Edits to a minibinder against a translation elongation factor-like protein

The target is a translation elongation factor-like protein from unclassified Elusimicrobiota, possibly a single domain of it.

Target sequence: MTTKKDKNDANKKAGKPAGDLPRTPIADITPEQQIVGATFLGKVSHYFSHLHVFGVPLEAPLAVGDTIRVKGHTTDLTQKVEHMQVDHLSVQSAAPGETAAVQVADKVRPGDAVYKV

Starting binder sequence: SNKGKKFVAYRVQEDDGIVYALFILEKDGTENFVAFTRSKKMMKKIVRRNLRKMPDIKLILRNGLTL

In silico complex, binder last:
Amino acid sequence: MTTKKDKNDANKKAGKPAGDLPRTPIADITPEQQIVGATFLGKVSHYFSHLHVFGVPLEAPLAVGDTIRVKGHTTDLTQKVEHMQVDHLSVQSAAPGETAAVQVADKVRPGDAVYKV
Amino acid sequence: SNKGKKFVAYRVQEDDGIVYALFILEKDGTENFVAFTRSKKMMKKIVRRNLRKMPDIKLILRNGLTL
């Protein structure tokens, strides 16, 4: 029997219809809304602090050579994707629906927004 | 061909369990991520696969890892 979650936790209804402008002050915008013109890739799901690697379930394509920006309360870094893994394989590209593991130069935190810039 | 590079495999305790990871150590001391897994058996496969692609590279095991 399948579970119908149609009215499950909609209390997290961060209404995200891509609106027009105007831009609100940064303090009122989620990190993914602060990056105009960049493609939202997803949110950091895990960070392995000893490996300097984070995981991101992708909502858009990512490839080695792309430039990403990771933004959160304490995080703002921009770097090129030099190496990434999907499903235990070093890969050159990853599709939406896959979780990419990406090496980063500095600390990130779960929940930080990741953009392709 | 890849003189001066080494594979380095780590066993690390993260908050939610043991993680195994493979990096390439470059001559300048930077370590470039290759892959990670939560399975020691999978790490053996990952290492073997990568050594086949780069047969002249030595493997270093760290943090008490044995494979």
């Amino acid at each position: 029997m399948t579970t119908k979650k149609d009215k499950n936790d909609a209390n997290k209804k961060a209404g995200k219809p891509a609106g027009d402008l105007p831009r609100t002050p940064i303090a009122d915008i989620t990190p993914e809304q602060q990056i105009v013109g960049a493609t939202f890739l997803g949110k950091v799901s895990h960070y392995f602090s000893h490996l300097h690697v984070f995981g991101v379930p992708l909502e858009a394509p990512l490839a080695v050579g792309d430039t990403i920006r990771v933004k959160g309360h304490t995080t703002d870094l921009t770097q090129k994707v030099e190496h990434m893994q999907v499903d235990h394989l070093s890969v050159q590209s990853a599709a939406p629906g896959e979780t990419a593991a990406v090496q980063v130069a500095d600390k990130v935190r779960p929940g930080d927004a990741v953009y392709k810039v | 061909s890849n003189k001066g590079k080494k594979f380095v495999a780590y066993r690390v305790q993260e908050d939610d369990g043991i993680v195994y990871a493979l990096f390439i150590l470059e001559k300048d001391g930077t370590e470039n991520f290759v892959a990670f897994t939560r399975s020691k058996k999978m790490m053996k496969k990952i290492v073997r696969r990568n050594l086949r692609k780069m047969p002249d590279i030595k493997l270093i095991l760290r943090n008490g890892l044995t494979l």

Every structure and binding outcome we discuss comes from a computer prediction rather than a measurement.

1. We begin with Y10I/F36L, which improves predicted affinity for the target. On the binder's first strand, Tyr10 has no lasting contact, while Ile10 just grazes target Leu51. On the third strand, Phe36 lies against target Phe48, Gln85 and Ala101; Leu36 lies against Phe48 and Val53 and keeps the backbone hydrogen bonds to Gln85 and His88. Binder Asn32 also gains a hydrogen bond to target His83. Leucine may fit this hydrophobic patch better than a rigid ring, though we cannot separate the edits. This variant becomes the template, the design on which further edits are made.

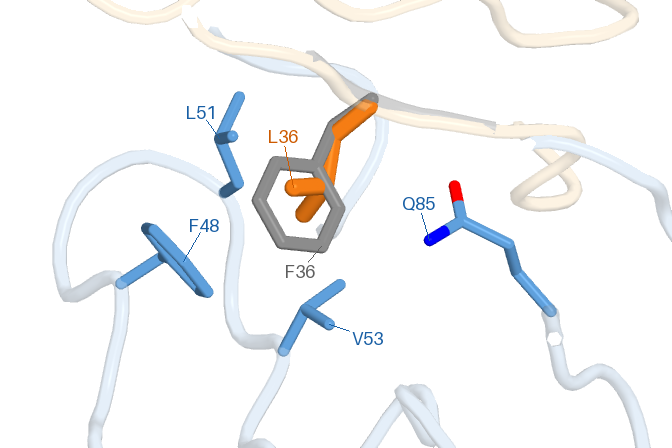
F36L near target Phe48, Leu51, Val53 and Gln85, with the old binder laid onto the new pose, the old side chain gray, the new one orange and target residues blue. These views use one predicted model apiece and draw its polar contacts as dashes; only those that persist from model to model count as bonds in the text.

2. With A35H/R49N, binding is expected to fall sharply relative to the template. Binder Ala35, on the third strand, sits against target Gln85 and His88. Binder Arg49, in the helix, touches target Leu89 and hydrogen-bonds to the backbone of His88. The variant cannot be placed reliably on the target, so we have no new contacts to read. Histidine may crowd the alanine's space, or asparagine may lack arginine's reach. We keep the template.

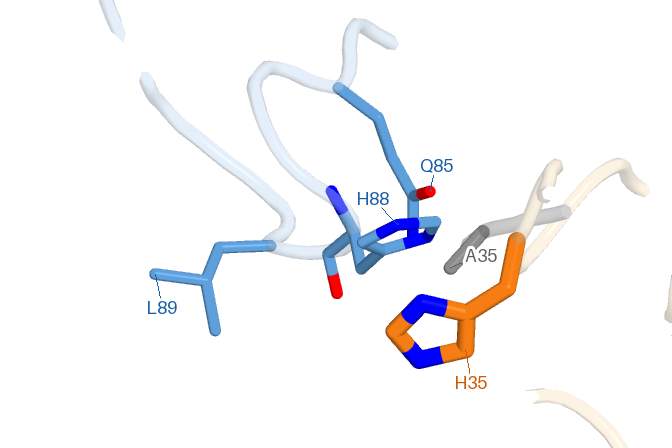
A35H with target Gln85, His88 and Leu89.

3. The V12T/N32S variant is predicted to bind more tightly than the template. On the binder's first strand, Val12 touches target His50 and Leu51, and the similarly shaped but more polar Thr12 keeps Leu51. On the third strand, Ser32 both touches and hydrogen-bonds to target His83, as Asn32 does. Elsewhere, binder Glu14 loses a hydrogen bond to target Ser49, and binder Phe33 and Ala35 lose touch with target Met84 and His88, respectively. These contacts do not explain the gain. Both edits go into the template.

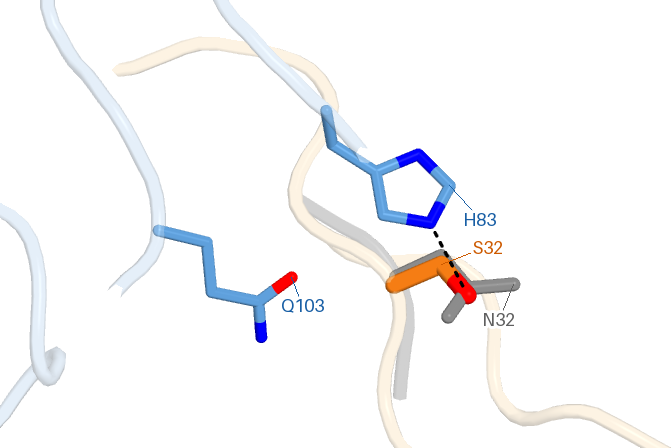
N32S with target His83 and Gln103.

4. It seems from the prediction that the A35S variant binds less strongly than the template. Binder Ala35 rests against target Gln85, whereas Ser35 hydrogen-bonds to Gln85 and to the backbone of His88. So why the loss? A hydroxyl gives up its bonds to water on entering an interface, and the new bonds may not repay that cost. We stay with alanine.

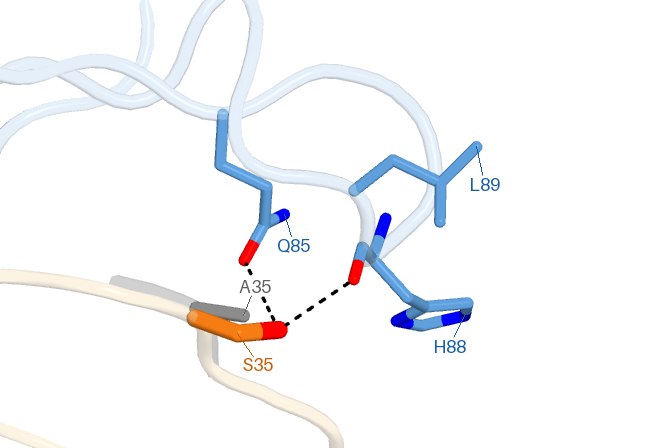
A35S with target Gln85, His88 and Leu89.

5. E14D leaves the design a much weaker binder in the model. Glu14, on the binder's first strand, lies along target Phe48 and His50 and hydrogen-bonds to the backbone of Ser49 and His50. With Asp14, no dependable binding arrangement emerges. The charge is the same but the side chain is one methylene shorter, which suggests that reaching this target loop takes glutamate's full length. The template stands.

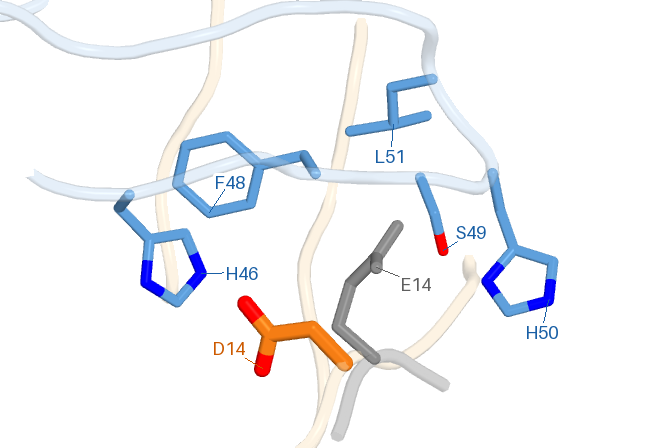
E14D near target Phe48, Ser49 and His50, with the variant laid onto the earlier design's pose.

6. What S32Q/D56E produces is far weaker predicted binding. Binder Gln32 touches and hydrogen-bonds to target His83 just as Ser32 does, and binder loop position 56 makes no consistent contact as either aspartate or glutamate. The contacts offer no explanation, although a long, flexible glutamine could cost more to hold in place than a serine. Neither edit is kept.

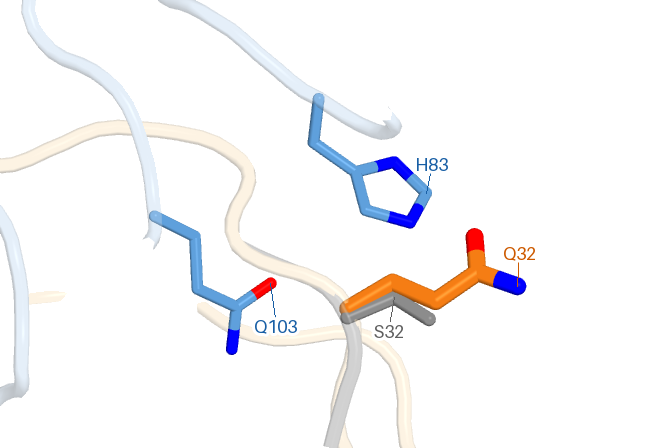
S32Q with target His83 and Gln103.

7. Next comes V34Y/R49K, which greatly weakens predicted affinity. Val34, on the binder's third strand, only brushes target Gln85 and Ser90, and binder Arg49 lies against target Leu89. The model finds no convincing placement for the variant. Tyrosine may be too bulky here, or lysine may be a poor substitute for arginine's broad, flat tip. Both replacements of Arg49 so far accompany large losses, but each comes with a second edit. The template is unchanged.

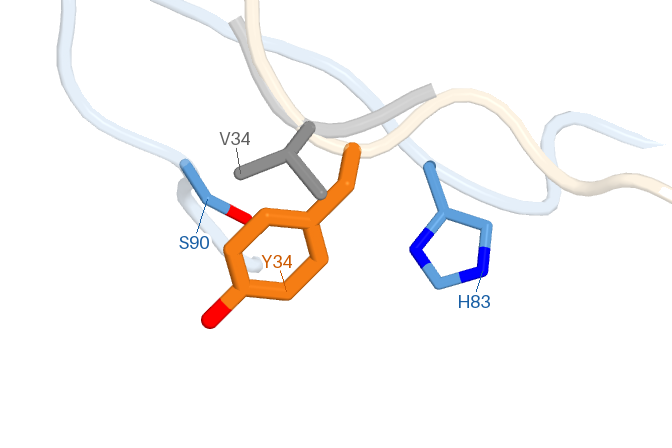
V34Y with target His83 and Ser90.

8. With R38Y, binding is expected to increase relative to the template. Arg38, in the loop after the binder's third strand, makes only glancing contact with target His46 and Phe48. Tyr38 settles against Phe48, and binder Phe33 regains its contact with target Met84. One aromatic ring is a natural partner for another, and covering more of Phe48 plausibly accounts for this single edit's gain. Tyr38 joins the template.

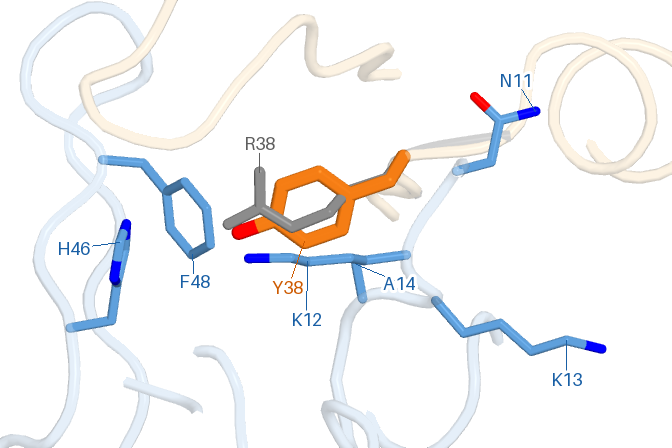
R38Y near target His46, Phe48 and residues Asn11 to Ala14, with the old binder laid onto the new pose.

9. The D16K/S39V variant is modelled to bind far less tightly than the template. Both positions are in binder loops, where Asp16 skims target His46 and Ser39 has no regular partner. The variant's position on the target is uncertain, and such sparse contacts say little about why. The charge reversal might matter, or the loops might depend on aspartate and serine, which often stabilize turns. We set both edits aside.

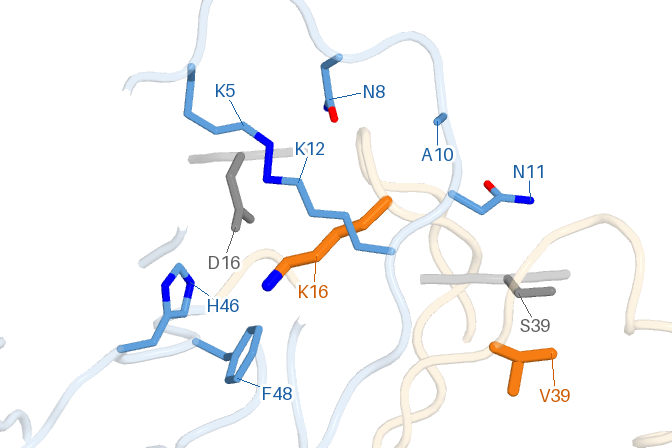
D16K and S39V with target residues including Asn11, Lys12, His46 and Phe48, the variant laid onto the earlier design's pose.

10. The K27E variant appears, in the prediction, to bind about as strongly as the template. This binder loop position has no persistent target contact with either charge, which probably explains the tolerance. The contact between binder Phe33 and target Met84 drops out at no evident cost. The template keeps Lys27.

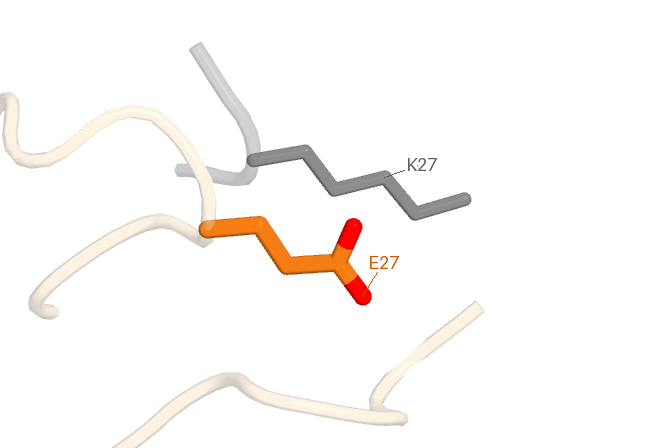
K27E, with no target residue close enough to be drawn.

11. V19A makes the design a far weaker binder, by prediction. Val19, on the binder's second strand, nestles against target Phe48 and Leu51. Ala19 loses Leu51 and scarcely reaches Phe48. Removing the two methyl groups probably leaves a gap in the hydrophobic center of the interface, so we retain valine.

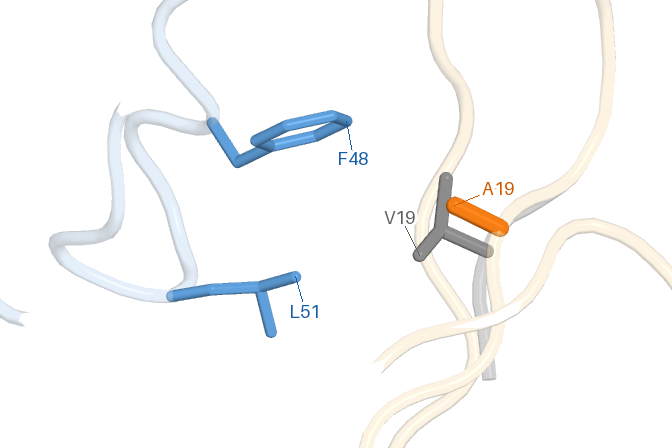
V19A with target Phe48 and Leu51.

12. What Y38I gives us is much weaker computed binding. Binder Tyr38 rests on target Phe48, but Ile38 holds no stable contact with the target. Binder Thr12 also loses target His50, and binder Leu36 loses target Leu51, both contacts present in the current template. Since arginine and isoleucine each do worse than tyrosine, we infer that neither length nor hydrophobicity is enough, and that the ring matters. Tyr38 stays.

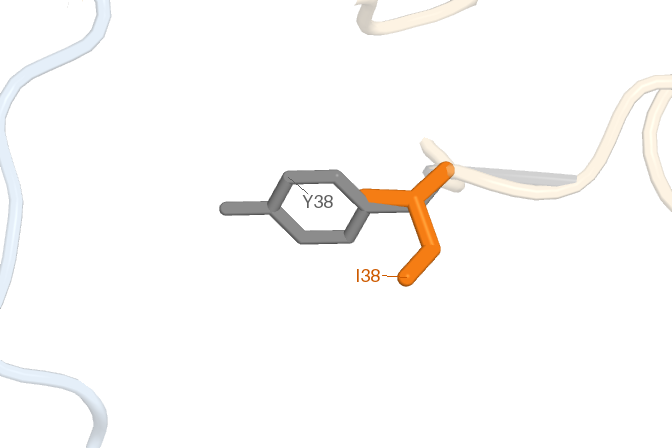
Y38I, with the old binder laid onto the new pose and no target residue close enough to be drawn.

13. Now take K27E/R48K, which leaves predicted affinity about where it is. Neither binder loop position 27 nor binder helix position 48 engages the target consistently, before or after, and the helix edit preserves the positive charge. Binder Leu36 loses touch with target Leu51, apparently with little effect. We continue with the same template.

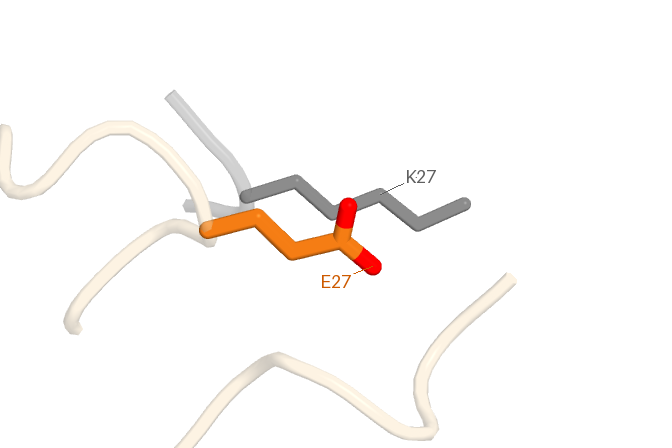
K27E, shown without target residues because none lies near enough.

14. With T12V/Y38R, binding is expected to drop steeply relative to the template. Both edits restore starting residues. Binder Val12 touches target His50 and Leu51 just as Thr12 does, while binder Arg38 trades tyrosine's firm contact with target Phe48 for a light touch on His46 and Phe48. Binder Leu36 again loses target Leu51. Losing the ring is a likely contributor, given variant 8, but valine may share the responsibility. We keep Thr12 and Tyr38.

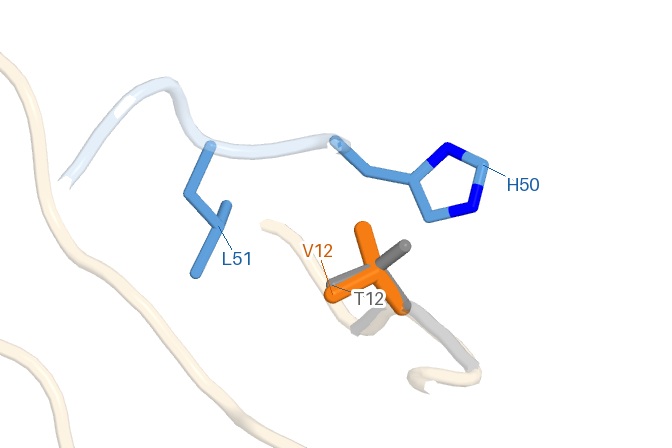
T12V with target His50 and Leu51.

15. The S32Q/M54F variant is predicted to bind much less tightly than the template. Binder Gln32 preserves serine's contact and hydrogen bond with target His83, binder loop position 54 stays out of steady contact as methionine or phenylalanine, and binder Phe33 loses target Met84. These contacts hardly explain so large a drop. Glutamine at 32 now features in two large losses with different partners, which makes it suspect without isolating it. The template remains.

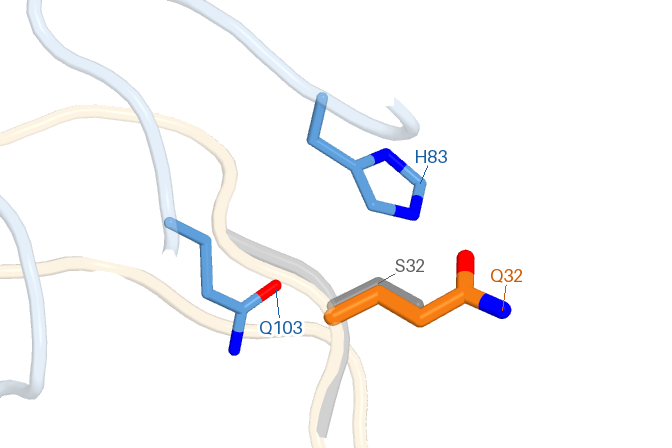
S32Q beside target His83 and Gln103.

16. It seems from the model that the D16T/F33Y variant binds far less strongly than the template. Binder Asp16 lightly touches target His46. Binder Phe33, on the third strand, fits among target Val53, Met84, Gln85, Ala101 and Gln103, and makes a backbone hydrogen bond to Gln103. The variant yields no trustworthy complex. Tyrosine's hydroxyl may find no room in that pocket, but Asp16 is also replaced in variant 9, so either edit could be responsible. Neither is carried forward.

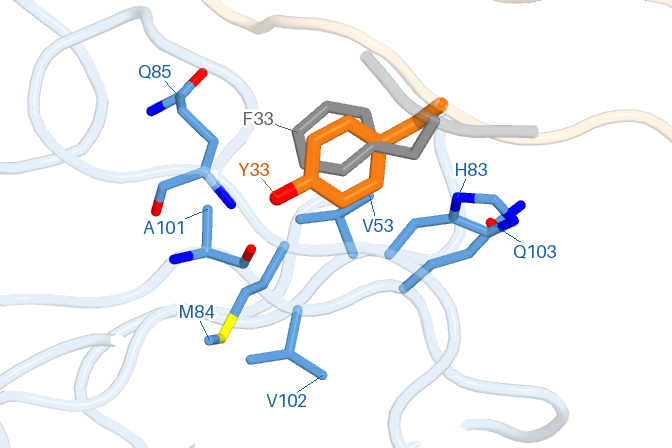
F33Y near target Val53, Met84, Gln85, Ala101 and Gln103, with the variant laid onto the earlier design's pose.

The best design overall is variant 8, which carries Y10I/V12T/N32S/F36L/R38Y. It is predicted to bind far better than the starting design, and its interface is modelled with confidence.

Final binder sequence: SNKGKKFVAIRTQEDDGIVYALFILEKDGTESFVALTYSKKMMKKIVRRNLRKMPDIKLILRNGLTL

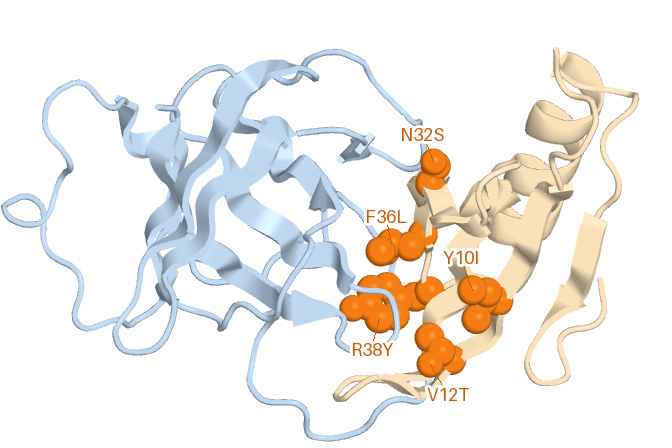
The whole final complex, with the target pale blue, the binder pale orange and side chains that differ from the start as orange spheres.

So what does this target want? The predictions favor a binder strand running along its own, with backbone hydrogen bonds from binder Glu31 and Phe33 to target Gln103, and from binder Leu36 to target Gln85 and His88. Along that strand, they favor a small polar serine at 32 beside target His83, phenylalanine at 33 against target Val53 and Ala101, and a small nonpolar alanine at 35.

They also favor close cover for target Phe48 and Leu51, supplied by binder Val19, Ala21, Phe23, Leu36 and Thr12, with an aromatic ring at 38. The target's Ser49 and His50 backbone is best met by a full-length glutamate at 14, while binder Gln13 adds a backbone bond to His50. From the helix, binder Met42 and Arg49 hold target His88.

The single edits argue against shortening binder residues 14 or 19, adding a hydroxyl at 35, or giving up the ring at 38. The paired edits counsel caution, less conclusively, about glutamine at 32, tyrosine at 33 or 34, and replacing Asp16 or Arg49. Away from the interface, the swaps tried at binder positions 27 and 48 make little predicted difference.